# A nanobody against a resolvase/invertase-type recombinase

The target is a resolvase/invertase-type recombinase catalytic domain-containing protein, and the sequence here may be just one domain of it.

Target sequence: MAGVGTFEKCRKQIESGIKRRLKEGHNYIALDLPYFTKSEQSETDTYLKQLEERGFKVEISHMDSSKYGKVYW

Starting nanobody (VHH) sequence: QVQLQESGGGLVQAGGSLRLSCAASGSTDGIGSMGWYRQAPGKEREQVAGITSFGRTNYADSVKGRFTISRDNDTVYLQMNSLKPEDTAVYYCAATFQIGLPREDEYDYWGQGTQVTVSS

Predicted structure:
């Protein structure tokens, strides 16, 4: 069951991607997040909100339980 | 920087198979998505397949059911079965630190390409 560990892996990859793309002069990162369990959807929403609180602009397109979009800085 | 190197191209008769490989080297930690593109003479480069670090894939309609993208860490593969002369092109590997499957202009790193020629 691809549950709790999937979100943690996803979060780490988003953080690493932001760091790398900022260092390389980009100002956004595309998100195309995998399907999550309902509890992981809550964790994902919380994380995206925390990104906004850190000063990132988060634009999300939604299709069912998946999230697509971009994070800008 | 990231360097991408394709291999596995060549000449094959229609109906045959080829397996392309693309290895990433350099500062590869955190590569998010990888993909294959192709460009035939006189045509625009087009997407063939893409794969995320989570294993989500997409394919061009023209190759669905015949081509399979797969990935092992920072190496991406393209298994090409039931090849047709229309598949003749230079095949390029691409990579991004983005999480999803982006449009072509959102891939940051590109290989030099490997020629695939399918004879009738």
């Amino acid at each position: 069951m691809a549950g709790v560990g999937t979100f943690e892996k996803c979060r780490k990859q988003i953080e690493s991607g932001i760091k790398r793309r900022l260092k390389e002069g980009h100002n956004y990162i595309a998100l195309d997040l995998p399907y999550f369990t309902k509890s992981e959807q809550s964790e994902t929403d919380t994380y995206l909100k925390q990104l906004e609180e850190r000063g990132f602009k988060v634009e999300i397109s939604h299709m069912d339980s998946s999230k697509y979009g971009k994070v800008y800085w | 920087q990231v360097q991408l190197q394709e291999s596995g191209g060549g000449l094959v008769q229609a109906g045959g198979s080829l397996r392309l490989s693309c290895a990433a080297s350099g500062s590869t930690d955190g590569i998010g998505s990888m993909g294959w593109y192709r460009q035939a003479p006189g045509k625009e480069r087009e997407q063939v397949a893409g794969i995320t670090s989570f294993g989500r894939t997409n394919y061009a309609d023209s190759v669905k059911g015949r081509f399979t993208i797969s990935r092992d860490n920072d190496t991406v593969y393209l298994q090409m079965n039931s090849l047709k002369p229309e598949d003749t092109a230079v095949y390029y590997c691409a990579a991004t630190f983005q999480i999803g499957l982006p449009r072509e202009d959102e891939y940051d790193y590109w290989g030099q390409g490997t020629q695939v020629t399918v004879s009738s």

The site on the target combines a helical face, which includes Gln13, Arg20, Arg21 and Glu24, with a strand and loop running from Tyr28 to Pro34. The binder has three variable loops, CDR1, CDR2 and CDR3. Residues are numbered sequentially along each chain, without an antibody numbering scheme.

All structures and outcomes here are computed, and none has been confirmed by experiment. Each trial mutates the best design so far, called the parent, and is compared with it.

## CDR3 and its neighbouring loops

Trial 1 combines Gln98→Leu and Gly100→Tyr in the binder's CDR3, and the variant's predicted engagement with the target fades. Both mutations add hydrophobic surface, and the second removes glycine's backbone freedom. Neither the starting design nor the variant can be placed reliably on the target, so there are no contacts to explain the result.

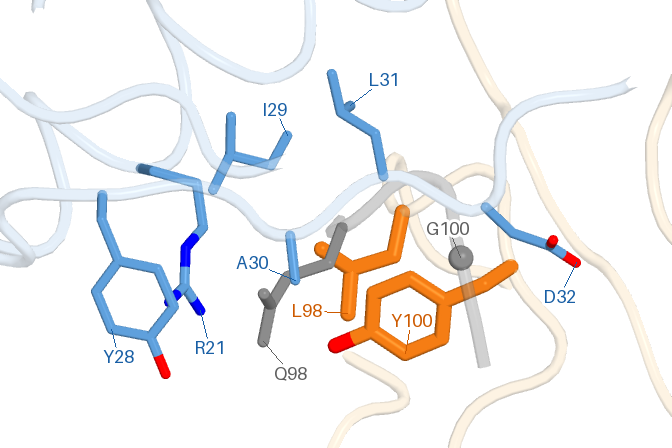
Gln98→Leu and Gly100→Tyr, with old side chains in gray, new ones in orange, and target residues, including Arg21, Ala30 and Asp32, in blue. The close-ups each come from a single predicted structure, whose polar contacts are dashed; the text follows the consensus of the predictions, so the two can differ.

Trial 2 makes Gln98→Gly alone, after which the binder is predicted to bind more loosely. The mutation removes a polar side chain and makes the loop more flexible, but without a dependable pose we cannot say which matters.

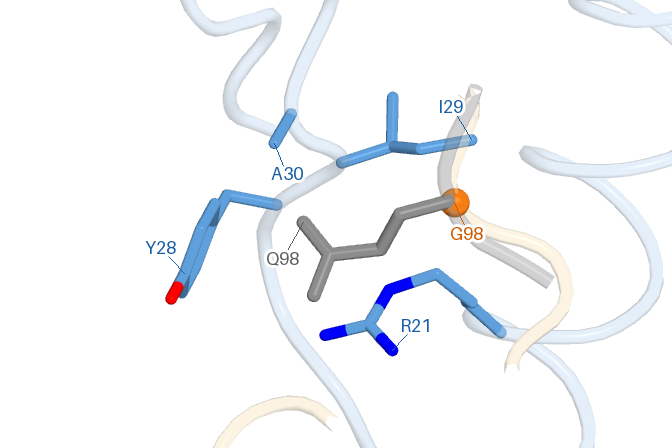
Gln98→Gly, shown with target Arg21, Tyr28, Ile29 and Ala30.

Trial 3 pairs Ser53→Tyr in CDR2 with Gly100→Phe in CDR3, which together appear detrimental to modelled binding. Aromatic rings can fill hollows at an interface, but adding these still yields no settled pose, and their effects cannot be separated. The starting design remains the parent.

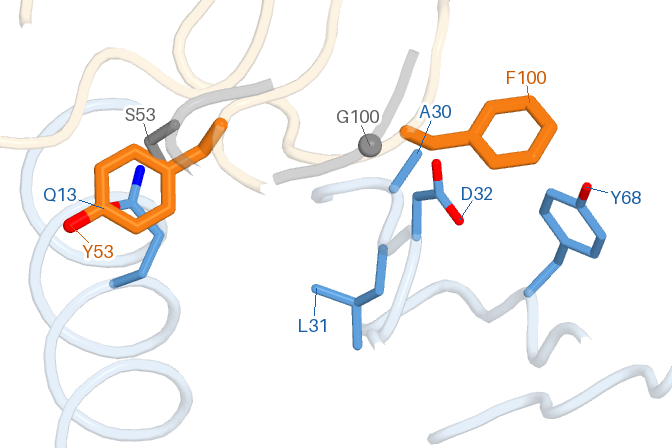
Ser53→Tyr and Gly100→Phe, shown with target Gln13, Ala30, Leu31, Asp32 and Tyr68.

Trial 4 combines Ser27→Ala in CDR1 with Gln98→Asn in CDR3, and is a predicted improvement. The binder now takes up a well-defined position. Its Ala27 only grazes target Arg20, while its Asn98 rests against target Arg21 and Ala30, hydrogen bonding to the arginine and to the alanine's backbone.

Asparagine carries the same amide as glutamine on a side chain one carbon shorter, which may place its donor and acceptor well for these partners. The contacts point toward Asn98, but the mutations arrive together, so neither can take sole credit. Both are carried forward.

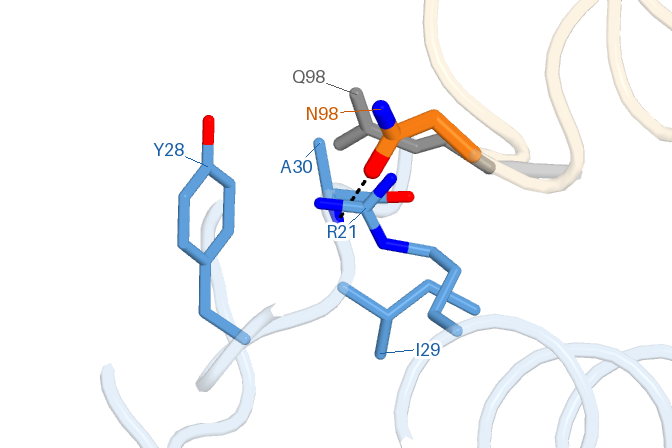
Gln98→Asn, shown with target Arg21, Tyr28, Ile29 and Ala30.

## CDR3 along the target's helix and strand

Trial 5 introduces Pro102→Val, and predicted engagement with the target intensifies. Binder Pro102 has no consistent contact, and valine only brushes target Ala30. Next door, however, binder Arg103 no longer sits close to target Lys70. Replacing the rigid proline may let the loop relax and separate these positive charges. Val102 joins the parent.

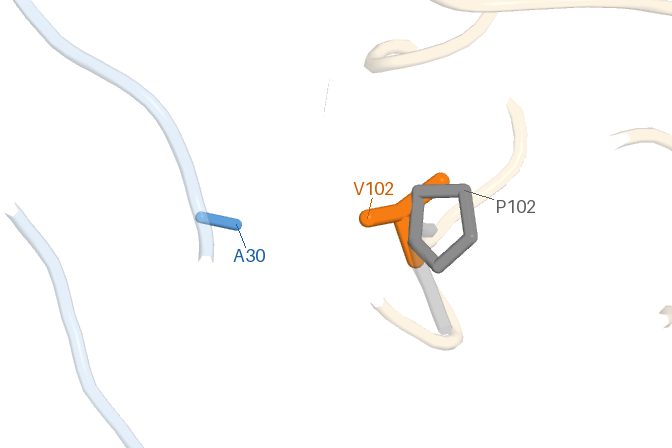
Pro102→Val, shown with target Ala30.

Trial 6 makes Asn98→Tyr, after which the binder is expected to bind far more loosely. The parent's asparagine hydrogen bonds to target Arg21 and the Ala30 backbone, whereas the variant has no reliable pose at all. Tyrosine's hydroxyl lies at the far end of a bulky ring, probably out of position to reproduce those bonds.

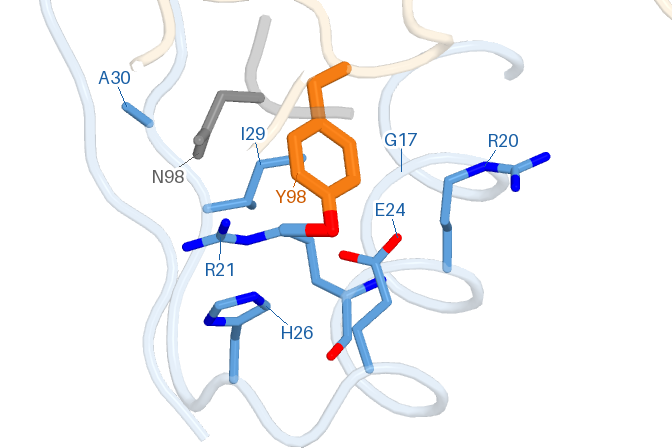
Asn98→Tyr, shown with target residues including Arg20, Arg21, Glu24 and Ala30.

In trial 7, Phe97→Trp appears inconsequential for predicted binding. Binder Phe97 lies against target Arg20, Arg21 and Glu24. Tryptophan keeps the arginine contacts and gives up the glutamate, while the backbone of binder Gly30 gains a hydrogen bond to target Gln13. Arginine's long chain and flat end make good surfaces for an aromatic ring, and either ring seems to serve. The parent keeps Phe97.

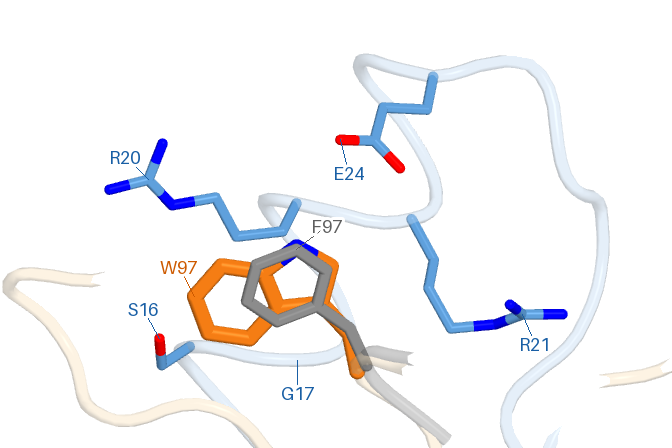
Phe97→Trp, shown with target Ser16, Gly17, Arg20, Arg21 and Glu24.

Trial 8, Asn98→Gly, is predicted to be a large setback. Glycine has no side chain to link target Arg21 and Ala30, and the binder's placement becomes uncertain again. Together with the tyrosine result, this suggests that avoiding bulk is not enough at position 98: the amide itself seems to contribute.

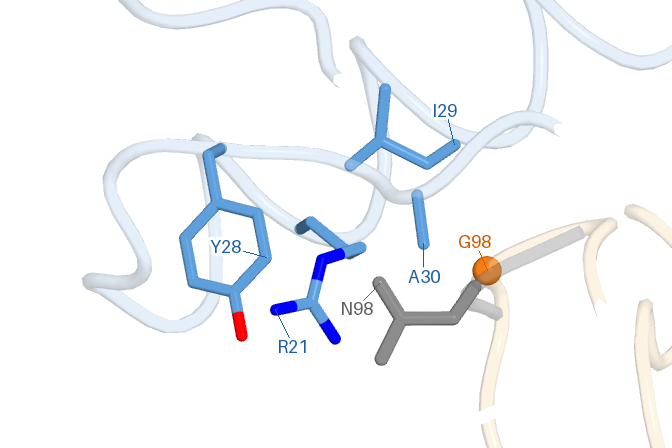
Asn98→Gly, shown with target Arg21, Tyr28, Ile29 and Ala30.

Trial 9 introduces Arg103→Ser, and the variant's modelled engagement with the target strengthens. Neither side chain makes a lasting contact, so direct interactions do not explain the gain. Elsewhere, the backbone of binder Ile31 acquires a hydrogen bond to target Gln13. Shedding a positive charge may help at a site rich in lysine and arginine, though that is only an inference. Ser103 is carried forward.

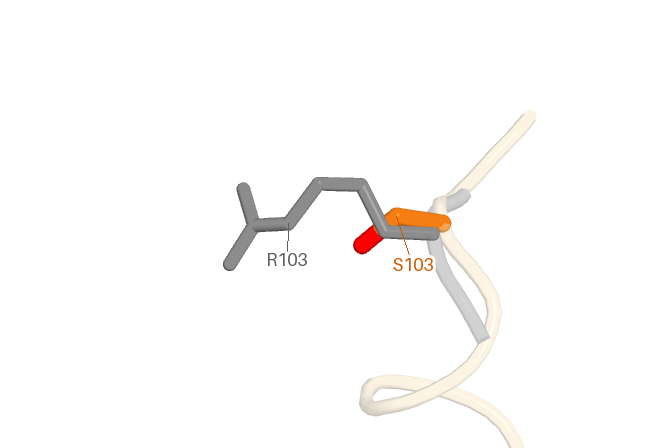
Arg103→Ser, with no target residue near enough to be drawn.

Trial 10 repeats Asn98→Gly in the new parent, and the binder is predicted to bind much more loosely. The asparagine's bonds to target Arg21 and Ala30 disappear along with any trustworthy pose. Whatever Ser103 contributes, it does not make Asn98 dispensable.

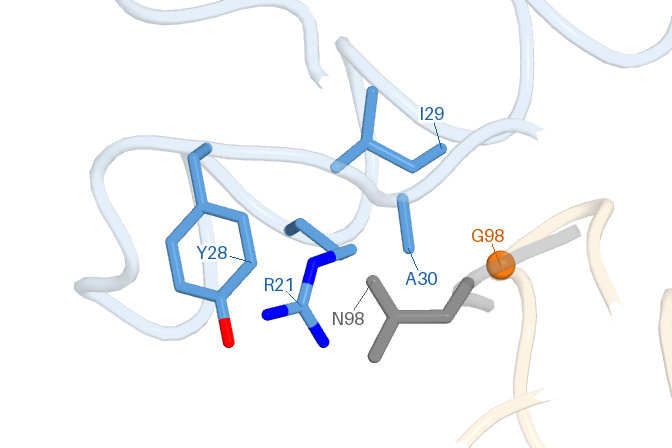
Asn98→Gly, drawn with target Arg21, Tyr28, Ile29 and Ala30.

## CDR2 beside the target's loop and helix

In trial 11, Arg56→Met appears neutral for computed binding. Binder Arg56 lies against target Asp32 and forms a salt bridge with it. Methionine loses the charge pairing but still touches Asp32 and also reaches target Pro34. Meanwhile, a backbone hydrogen bond between binder Gly100 and target Ala30 gives way to one between binder Ile99 and target Asp32.

The new contacts may offset the lost ones, or the salt bridge may be worth little, as is common where water competes for the charges. The parent keeps Arg56.

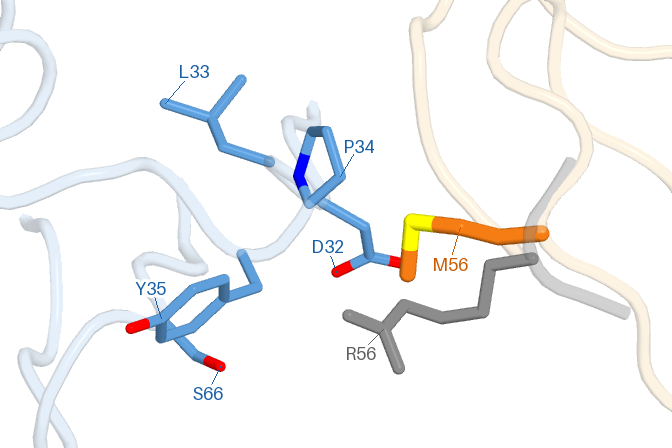
Arg56→Met, shown with target Asp32, Leu33, Pro34, Tyr35 and Ser66.

Trial 12, Ser53→Asp, is a predicted setback. Binder Ser53 hydrogen bonds to target Gln13, whereas aspartate engages target Lys9 through a salt bridge and a backbone hydrogen bond. CDR3 shows the same exchange of backbone bonds as in trial 11, where it carried no net penalty.

These contacts look reasonable and do not readily explain the decline. One possibility is that stripping water from the carboxylate costs more than the salt bridge returns. Ser53 stays.

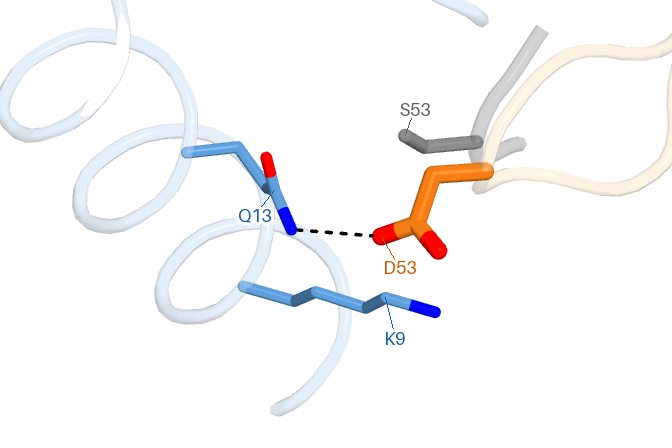
Ser53→Asp, shown with target Lys9 and Gln13.

Trial 13 introduces Ser53→Leu, and predicted engagement with the target remains steady. Leucine leans against target Gln13 instead of hydrogen bonding to it, and the backbone of binder Ile31 also loses its bond to Gln13. Those bonds therefore seem replaceable, which suggests that aspartate's difficulty lies in its charge more than in the loss of serine's hydroxyl. The parent is unchanged.

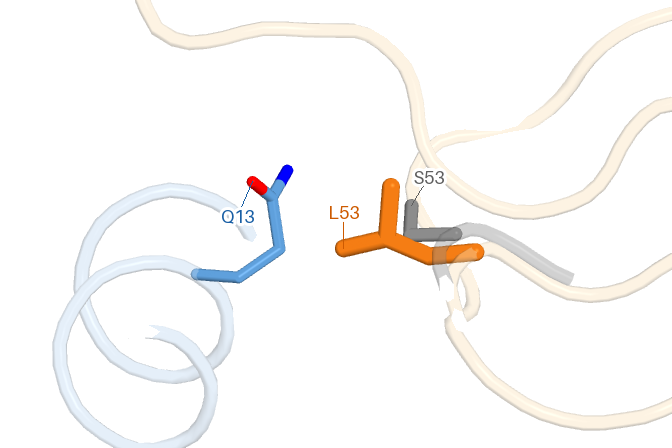
Ser53→Leu, shown with target Gln13.

## CDR3 and CDR1 at the helical face

Trial 14 makes Phe97→Leu in CDR3, after which the binder is expected to bind more loosely. Like phenylalanine in the current parent, leucine contacts target Arg20 and Arg21. The losses fall on its neighbours: binder Asn98 no longer bonds to or rests against target Arg21, and binder Ile99 comes away from target Ile29. Since tryptophan is tolerated here, a broad aromatic ring may help hold the adjoining loop in position. Phe97 is retained.

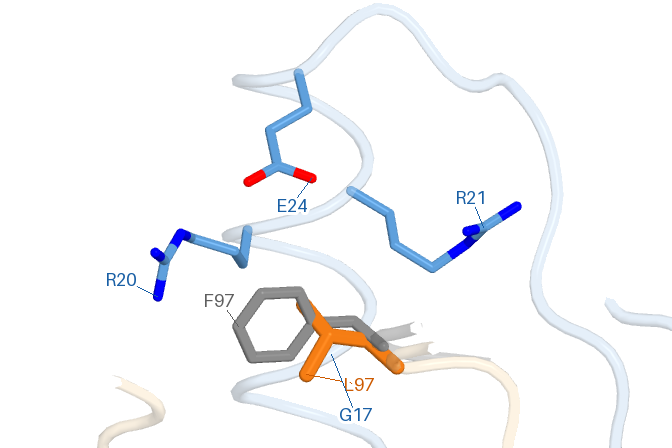
Phe97→Leu, shown with target Gly17, Arg20, Arg21 and Glu24.

In trial 15, Asp29→Thr in CDR1 appears to make little difference to predicted binding. Binder Asp29 sits against target Ser16, which threonine only skims. The backbones of binder Ala27 and Gly30 gain hydrogen bonds to target Arg20 and Gln13, respectively. CDR1 seems able to trade contacts without a net benefit, and the parent keeps Asp29.

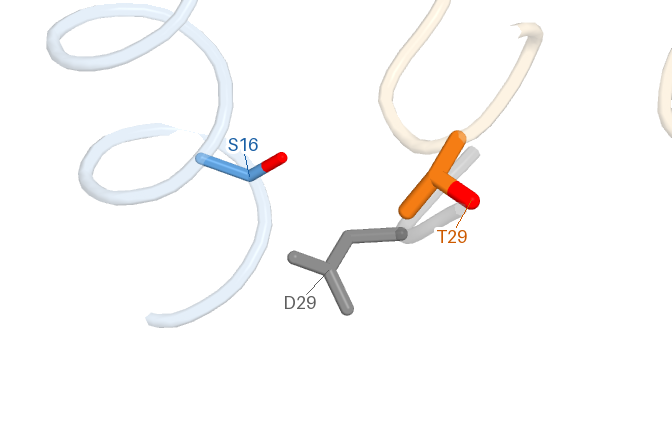
Asp29→Thr, shown with target Ser16.

Trial 16, Asn98→Asp in CDR3, is a large setback in the predictions. The parent's links to target Arg21 and Ala30 give way to a complex with no dependable arrangement. Aspartate has nearly the shape of asparagine, and its charge might seem ideal beside an arginine. However, its carboxylate can only accept hydrogen bonds, whereas an amide can also donate them. The target's Ala30 backbone may need that donor, or the position may be too enclosed for a charge. Asn98 stays.

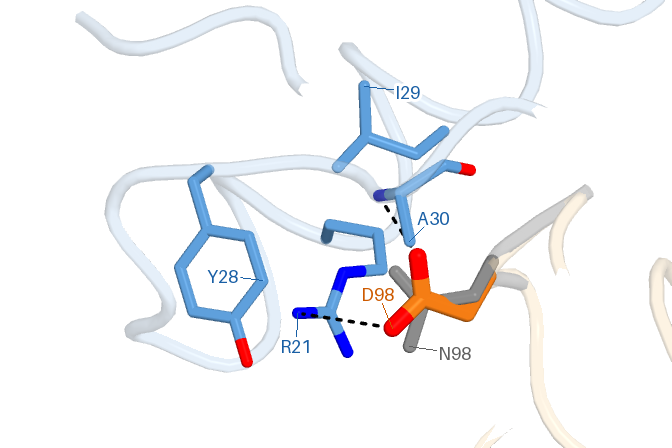
Asn98→Asp, shown with target Arg21, Tyr28, Ile29 and Ala30.

## The whole interface

The best design overall comes from trial 9 and carries Ser27→Ala, Gln98→Asn, Pro102→Val and Arg103→Ser. It is predicted to bind far better than the starting design, and its interface is modelled with confidence.

Final sequence: QVQLQESGGGLVQAGGSLRLSCAASGATDGIGSMGWYRQAPGKEREQVAGITSFGRTNYADSVKGRFTISRDNDTVYLQMNSLKPEDTAVYYCAATFNIGLVSEDEYDYWGQGTQVTVSS

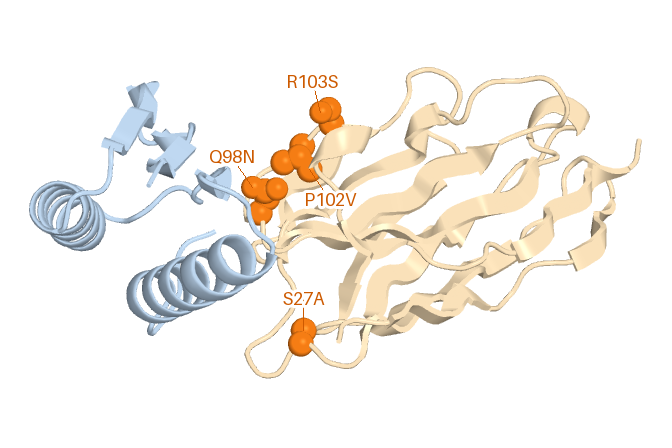
The final complex, with the target in pale blue, the binder in pale orange, and the side chains that differ from the start as orange spheres.

The predictions favor a binder whose CDR3 residues 97 to 100 span the target's helix and strand. Position 98 is the most demanding of those tested: it calls for asparagine, whose short, neutral amide links target Arg21 to the Ala30 backbone. Position 97 prefers an aromatic ring against target Arg20 and Arg21. Binder Ile99, never mutated here, supplies hydrophobic packing against target Gln13, Ile14, Ile29 and Leu31, and both it and binder Gly100 pair backbone to backbone with target Ala30.

Around this core, binder Phe54 lies against target Cys10 and Pro34. Binder Glu106, Asp108 and Tyr109 hydrogen bond to target Tyr28, His26 and Glu24, respectively, and Asp108 also forms a salt bridge with target Arg21. The importance of these contacts is untested. Other binder positions are permissive, accepting aspartate or threonine at 29, serine or leucine at 53, and arginine or methionine at 56. Valine at 102 and serine at 103 are favored over proline and arginine despite making little or no contact.

The predictions argue against glycine, tyrosine or aspartate at binder position 98, leucine at 97 and aspartate at 53. Aromatic residues at 100 are uncertain, since they fare poorly only in paired mutations of the starting design. Above all, the favored designs keep an aromatic ring at 97 and asparagine at 98, seated together against target Arg21.